# Antibody contacts on a bacterial plasmid stabilization protein

The target is a bacterial plasmid stabilization system protein, or possibly one domain of it.

Target sequence: MKPLAWRPQARIDRQKEVRHYRDHAGPSVAQRLVDASWKALEQVRRDPAIGSPRIGELIEIPGLRSWRVAAFPLIWFYFERADCIDVVRLLGERQDILSIFGEEGGVT

Its binding site is mostly helical and rich in arginine. The binder is an antibody Fv.

Starting design: VH: QITLKESGPTLVKPTQTLTLTCTVSGFSPTKYGDHWIRQPPGKALEWLGVIESKGFKYYNAAFMSRLTITKDNSKNQVVLTMNNMDPVDTATYYCARNDSGDPGDFYWGQGTLVTVSS VL: DIQMTQSPSSLSASVGDRVTITCKASQDIRDELAWYQQKPGKAPKLLIYDATARATGVPDRFSGSGYGTDFTFTISSLQPEDIATYFCQQDDILTSTFGQGTKLEIK

The predicted pose of the binder on its target:
Amino acid sequence: MKPLAWRPQARIDRQKEVRHYRDHAGPSVAQRLVDASWKALEQVRRDPAIGSPRIGELIEIPGLRSWRVAAFPLIWFYFERADCIDVVRLLGERQDILSIFGEEGGVT
Amino acid sequence: QITLKESGPTLVKPTQTLTLTCTVSGFSPTKYGDHWIRQPPGKALEWLGVIESKGFKYYNAAFMSRLTITKDNSKNQVVLTMNNMDPVDTATYYCARNDSGDPGDFYWGQGTLVTVSS
Amino acid sequence: DIQMTQSPSSLSASVGDRVTITCKASQDIRDELAWYQQKPGKAPKLLIYDATARATGVPDRFSGSGYGTDFTFTISSLQPEDIATYFCQQDDILTSTFGQGTKLEIK
């Protein structure tokens, strides 16, 4: 299995979402998000092709895949690289994904 | 180089409130967490809590009833307040800052020994 | 809360020896484990993060391995300056828990 390579913003995204759920839904829900967000990445490590290329195609970022966190409206965005899983972002499914990736100045 | 320094009283009486200040200097990431950790003599480190650069806080459940962490960005300071001190709270208290995006960048202060005694 | 249990609690070794310390988590923590070195009167120094990654400037004689609940820290050839207490730390977004430490001494 390929190791994860975390982009700084991906770590920040996960921290922000977990703390948001702690503050608005309580520590037990936040712990479930910690566990679910990690389980989703383990699934990606086992089979990197499991994530959908559809969003990447729509926003013209070739190779970008997405995989949803179970039971939460959150989506991991990643690339499969030769030596790693490049973890790009954790975004809410209702966020303006096109605008967010536009602000990043191009994801490669 | 980021540098952290704890300051405050070294002796506190039981039931008193402890206030420690961590002053951070040098280059630092824009998104970070400031932690307070303590170490009772001869015992394991105990994480107390964190305050993030945006002001979000999280405390260890064992201490949250008497613990407050605040920050003053204009002075680059992080303040620990712990109420109702007891002799079992005698420990070396550390502040530390991590880069929220890079766990390999975790910088600790020297620590300050606080003794809680009558 | 997650409990972290280190073994052994103390260890005597000679310069040049291979040293191995273990840490066990009470539940699955994936790779969210760090190893620290602490010398008397000094702050802890981060050596290993994400179970296996060396922090900046850490010599390659220090290594970590493991995933899930069982983790190992190794010094491949002990140097005189490596005499210290070593701690593991579980660190997730919500909490952090340290092991009780392993005191490493010269024979």

The site includes target residues R11, R14, Q15, R19 and R22, along with nonpolar I12, V18, V34 and W38. Binder residues carry H: for the heavy chain or L: for the light chain, and target residues have no prefix. Numbering is sequential along each chain.

All structures and binding effects here are computed, and none is measured at the bench. Each mutant is compared with its parent, the best design so far.

## The heavy chain near R19

Problem: What follows from E to Q at position H:52, in CDR-H2?

Solution: Predicted binding is weaker, so the parent stays. H:E52 forms a salt bridge with R19. Glutamine keeps the size but drops the charge, suggesting that the charge matters, though the mutant's pose is uncertain.

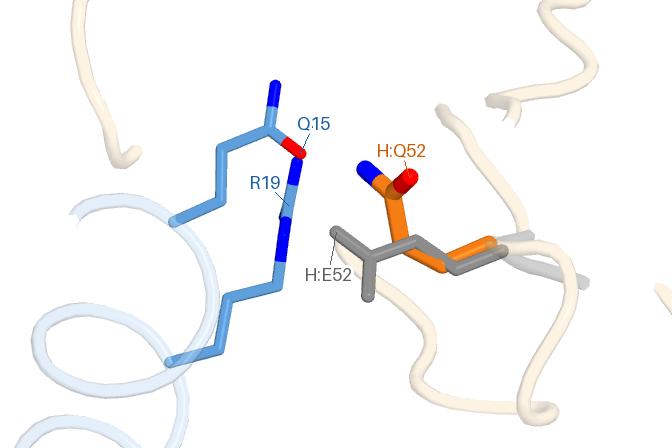
E to Q at H:52 is overlaid on the parent's pose near Q15 and R19, with the old side chain gray, the new one orange and target residues blue. Throughout, dashed lines are the polar contacts of just the one model drawn; the discussion ignores those that don't recur across predictions.

Problem: How does E to R at position H:52 fare?

Solution: This mutant is less likely to bind, by the model. It cannot be placed reliably, but a positive charge in place of the salt bridge could repel R19.

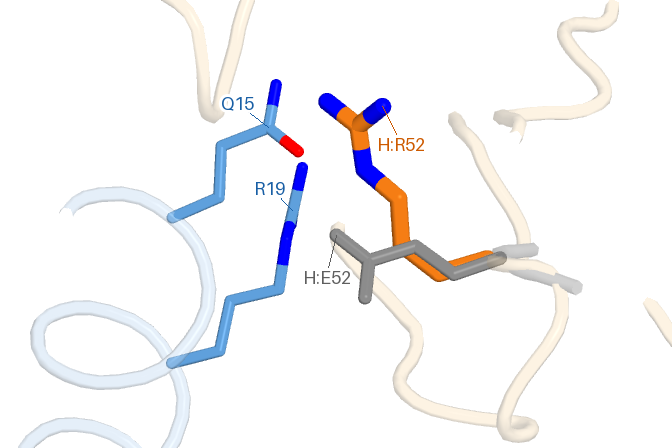
E to R at H:52 is laid onto the parent's pose beside Q15 and R19.

Problem: What about E to F at position H:52?

Solution: Predicted binding weakens, and glutamate stays. No dependable structure emerges, but an aromatic ring apparently cannot replace the charge pairing with R19.

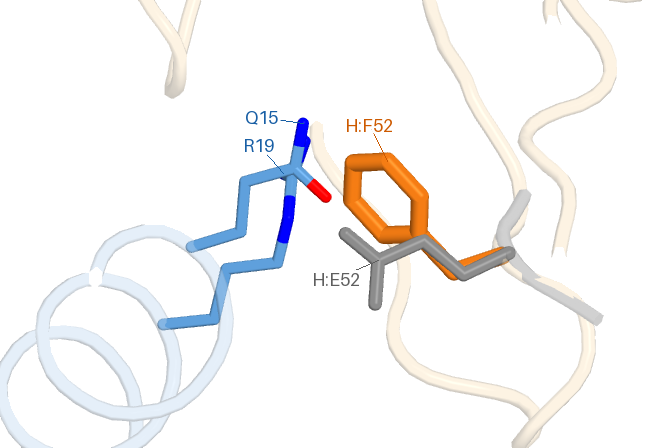
E to F at H:52 appears on the parent's pose with Q15 and R19.

Problem: What does S to R at position H:100, in CDR-H3, do?

Solution: Predicted binding is much stronger, and this mutant becomes the parent. Serine only grazes R11, I12 and Q15. Arginine hydrogen bonds with Q15, including through backbone, which plausibly outweighs its closeness to the positive R19. Elsewhere, L:R30 no longer sits near the like charge of R14.

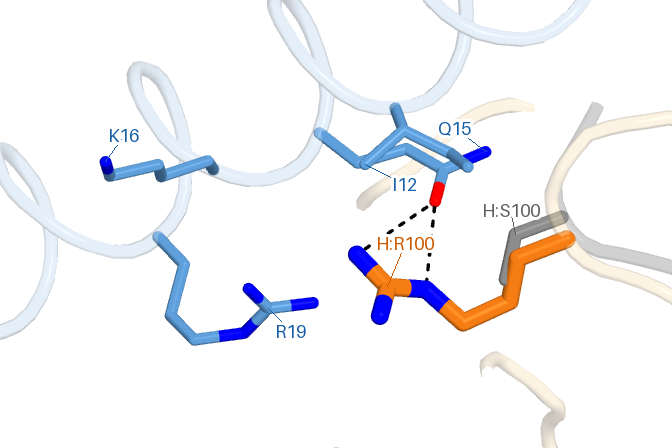
S to R at H:100 is shown with I12, Q15, K16 and R19.

## Both chains along the arginine-rich helix

Problem: What is the effect of I to Y at position L:93, in CDR-L3?

Solution: By the model, binding becomes far less likely. L:I93 rests against R14, Q15 and V18. The mutant's placement is unresolved, but tyrosine's ring may be too bulky for this spot.

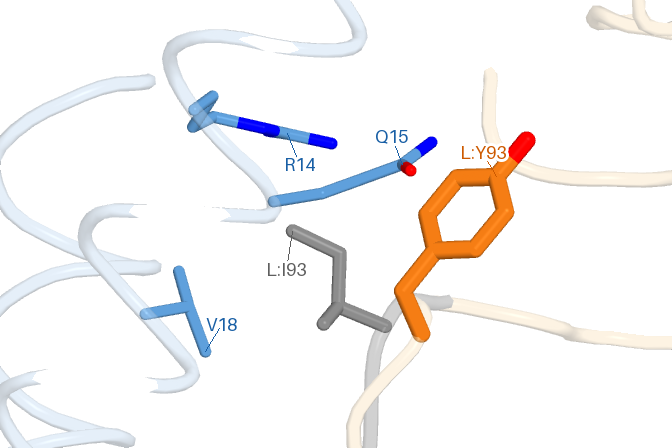
I to Y at L:93 is shown beside R14, Q15 and V18.

Problem: How does P to W at position H:103, in CDR-H3, compare with the parent?

Solution: Predicted binding is far weaker. Proline lies against R11 and restricts the loop's backbone. Tryptophan may crowd the contact or reshape the loop, though no reliable pose shows which.

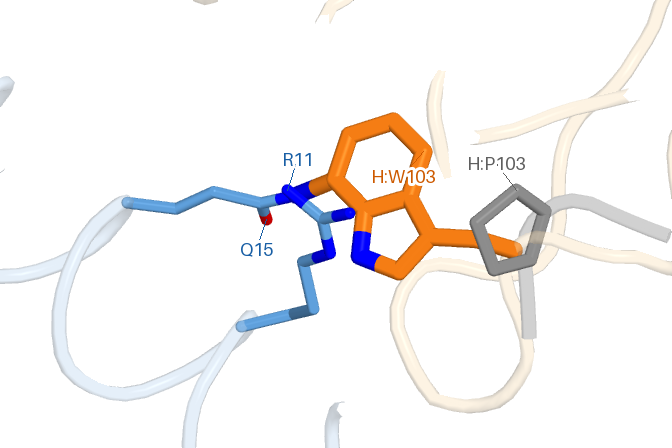
P to W at H:103 appears with R11 and Q15.

Problem: With H:R100 present, what does E to R at position H:52 do?

Solution: The mutant is much less likely to bind, by the model. Its geometry is uncertain, but it gives up the acid that pairs with R19 and probably adds positive charge where R19 and H:R100 already lie close.

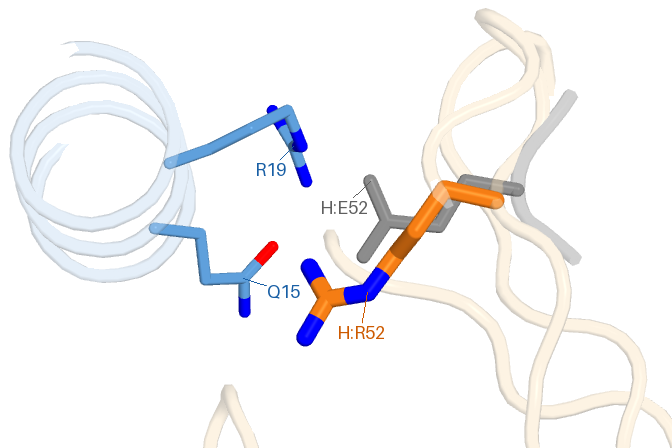
E to R at H:52 is overlaid on the current parent's pose near Q15 and R19.

## The surfaces around W38 and I12

Problem: What comes of D to M at position L:31, in CDR-L1?

Solution: Predicted binding is stronger, and the mutation is carried forward. Both side chains lie against W38. Flexible, nonpolar methionine probably suits the indole ring better than aspartate, whose charge is costly to shield from water.

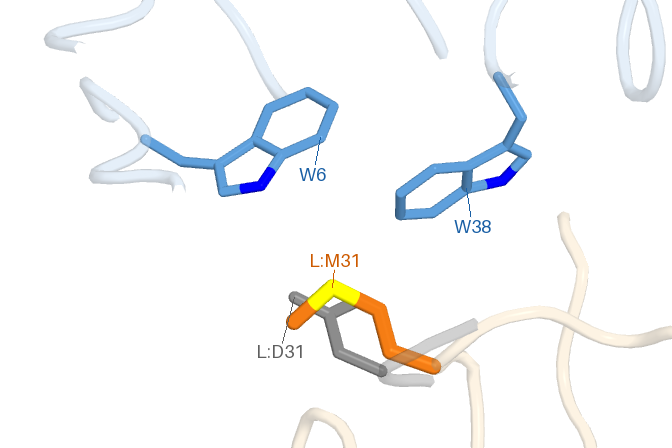
D to M at L:31 is shown with W6 and W38.

Problem: What happens with G to D at position H:101, in CDR-H3?

Solution: The model rates binding far less likely. Glycine only brushes P8, R11 and I12, and the mutant has no trustworthy pose. Despite the positive R11 nearby, the loop may lack room for aspartate or need glycine's backbone freedom.

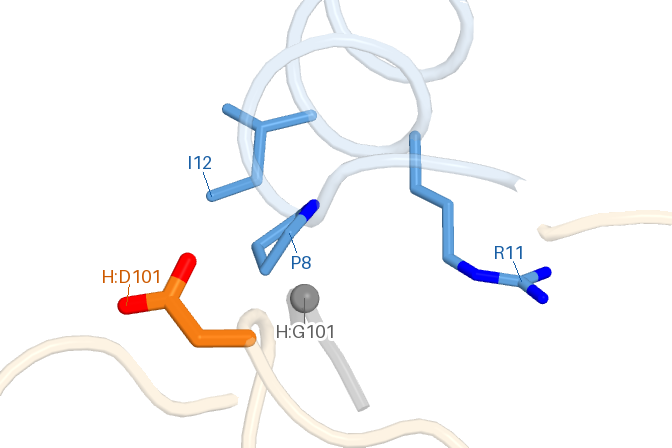
G to D at H:101 is laid onto the parent's pose near P8, R11 and I12.

## The neighborhood of R22

Problem: How does F to W at position H:56, in CDR-H2, fare?

Solution: Predicted binding is much weaker. Both rings lie against R19, so the contacts do not explain the drop.

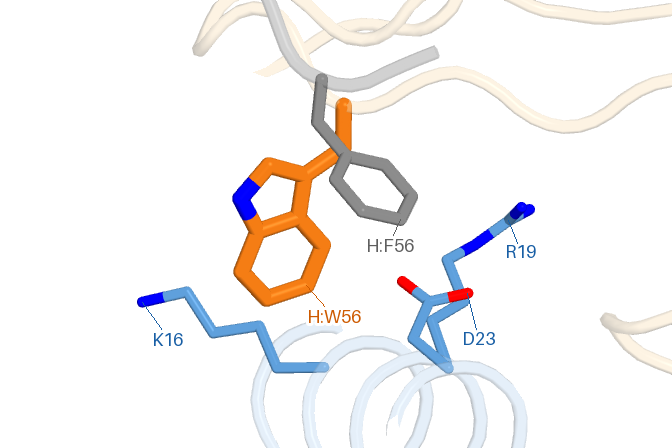
F to W at H:56 appears beside K16, R19 and D23.

Problem: And F to Y at position H:56?

Solution: This mutant is more likely to bind, by the model, and becomes the parent. Tyrosine keeps the R19 contact, packs against D23 and hydrogen bonds to R22 and D23. Its hydroxyl may make the ring a better match for these charged neighbors.

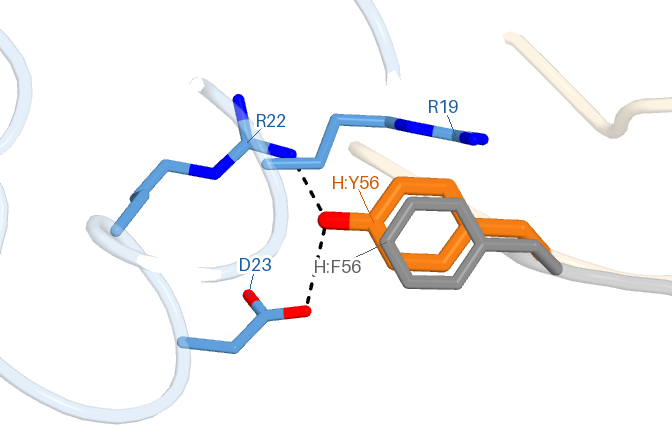
F to Y at H:56 is shown with R19, R22 and D23.

Problem: What does L to Y at position L:94, in CDR-L3, do?

Solution: It leaves predicted binding far weaker. Leucine nestles among V18, R22, A30, Q31 and V34. The mutant cannot be positioned with confidence, but this partly nonpolar hollow probably has no room for a longer, rigid side chain.

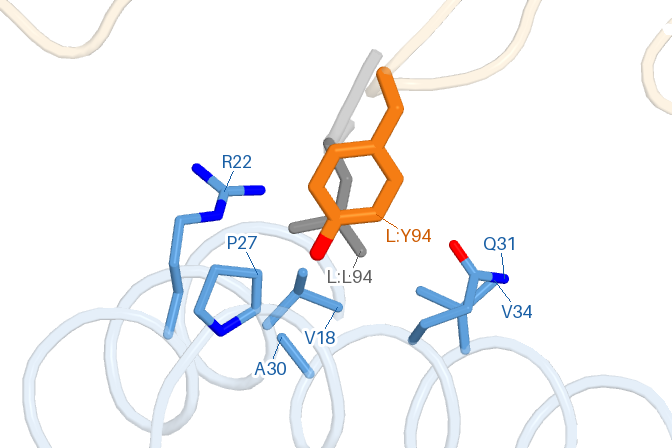
L to Y at L:94 is shown among V18, R22, P27, A30, Q31 and V34.

## The heavy-chain loops from P8 to D23

Problem: What follows from P to K at position H:103?

Solution: Binding is much less likely, by the model. Lysine still touches R11 but brings a like charge close to it. Elsewhere, L:R30 gains a salt bridge to E42 and stops packing against D35, while H:Y56 loses its packing with D23. Repulsion may contribute, but the tryptophan result suggests that proline's shape also matters.

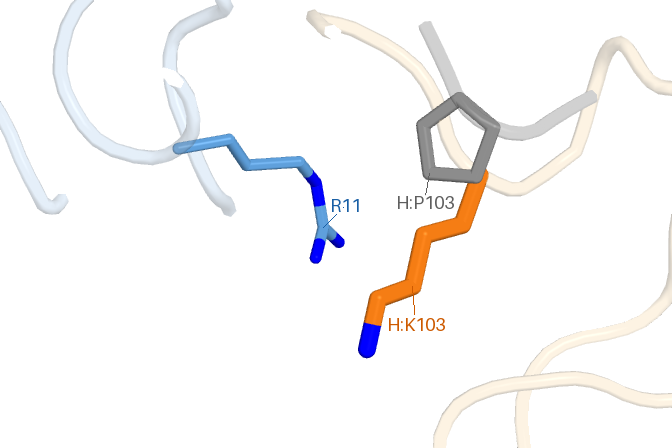
P to K at H:103 appears next to R11.

Problem: What is the effect of the reversal, R to S at position H:100?

Solution: Predicted binding is weaker, so arginine stays. Serine keeps the parent's contact with I12 but loses the hydrogen bonds to Q15. H:K31 also loses its hydrogen bond to Q9, while H:E52 gains packing against R19. Reaching Q15 again seems worth the like charge near R19.

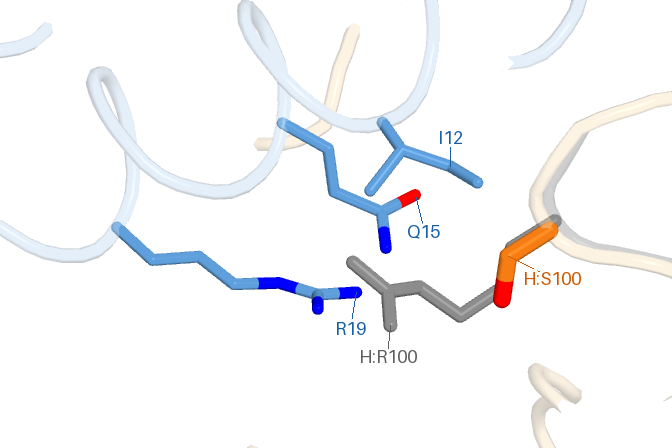
R to S at H:100 is shown with I12, Q15 and R19.

Problem: How does Y to V at position H:56 compare?

Solution: Predicted binding is about the same, and the parent is retained. Valine gives up tyrosine's contacts with R19, R22 and D23 and makes no lasting ones of its own, while L:I93 gains contact with R19. Tyrosine's hydrogen bonds thus appear dispensable, and contacts alone do not explain the ranking at this position.

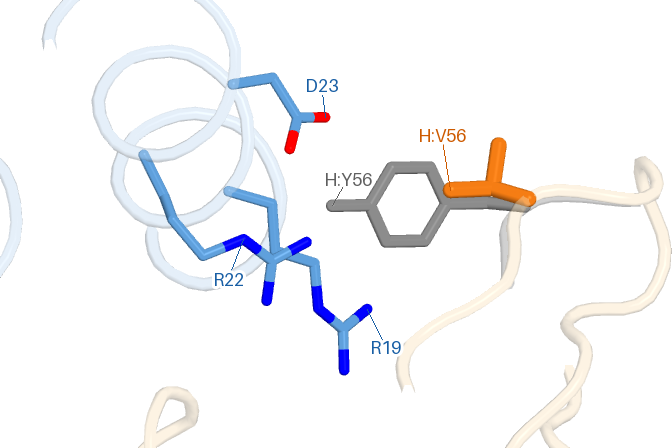
Y to V at H:56 appears with R19, R22 and D23.

Problem: What comes of Y to E at position H:58, in CDR-H2?

Solution: The mutant is about as likely to bind, by the model, so tyrosine stays. Packing against R22 gives way to a salt bridge with it. H:E52, H:Y56 and H:R100 gain packing, but H:Y56 and H:K31 lose their hydrogen bonds to the target. These gains and losses may cancel.

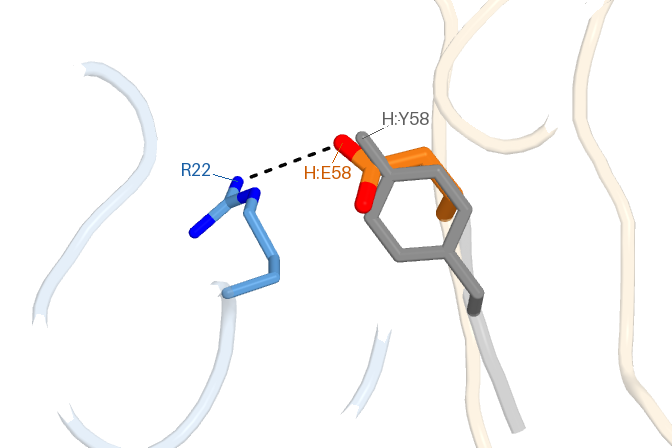
Y to E at H:58 is shown beside R22.

Problem: What happens with G to L at position H:101?

Solution: Predicted binding is far weaker. Leucine presses against P8 and I12, which glycine hardly reaches, but H:K31 loses its contacts with Q9 and I12, and H:R100 loses its backbone hydrogen bond with Q15. Together with the aspartate result, this suggests that a side chain here disturbs how the loop sits.

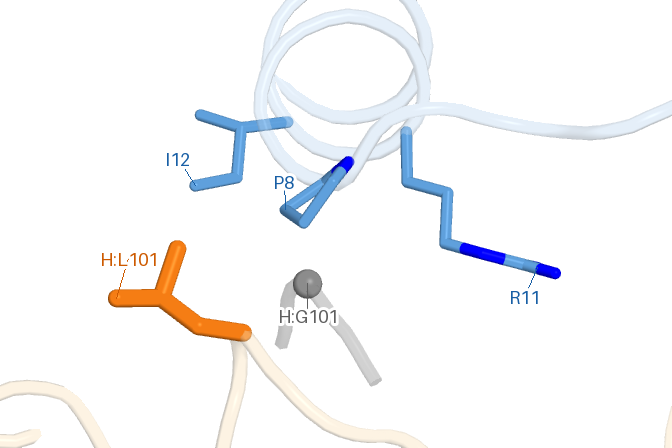
G to L at H:101 appears with P8, R11 and I12.

## The whole interface

The best design carries S to R at position H:100, D to M at position L:31 and F to Y at position H:56. Its predicted binding is far stronger than that of the starting design, and its interface is modelled with confidence.

Final design: VH: QITLKESGPTLVKPTQTLTLTCTVSGFSPTKYGDHWIRQPPGKALEWLGVIESKGYKYYNAAFMSRLTITKDNSKNQVVLTMNNMDPVDTATYYCARNDRGDPGDFYWGQGTLVTVSS VL: DIQMTQSPSSLSASVGDRVTITCKASQDIRMELAWYQQKPGKAPKLLIYDATARATGVPDRFSGSGYGTDFTFTISSLQPEDIATYFCQQDDILTSTFGQGTKLEIK

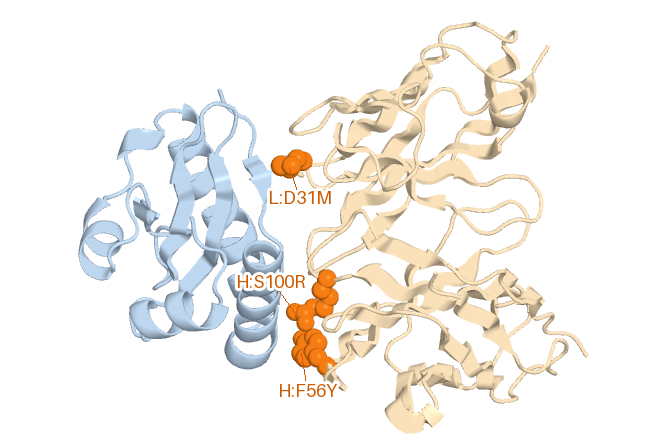
The final complex shows the target in pale blue and the binder in pale orange, with side chains that differ from the start as orange spheres.

The predictions favor an acid at H:52 facing R19 and a long hydrogen-bonding arginine at H:100 reaching Q15. Salt bridges also join L:E32 to R14, L:D50 to R11 and L:R30 to D35, though no mutant tests them. For packing, the model prefers methionine to aspartate at L:31 against W38, and aliphatic side chains to tyrosine at L:93 and L:94 around V18. It also favors keeping H:G101 and H:P103.

There is more freedom at H:56, where tyrosine and valine fare alike, and at H:58, which accepts tyrosine or glutamate. The predictions argue against removing the charge at H:52, adding a side chain at H:101, placing lysine or tryptophan at H:103, and putting tryptophan at H:56.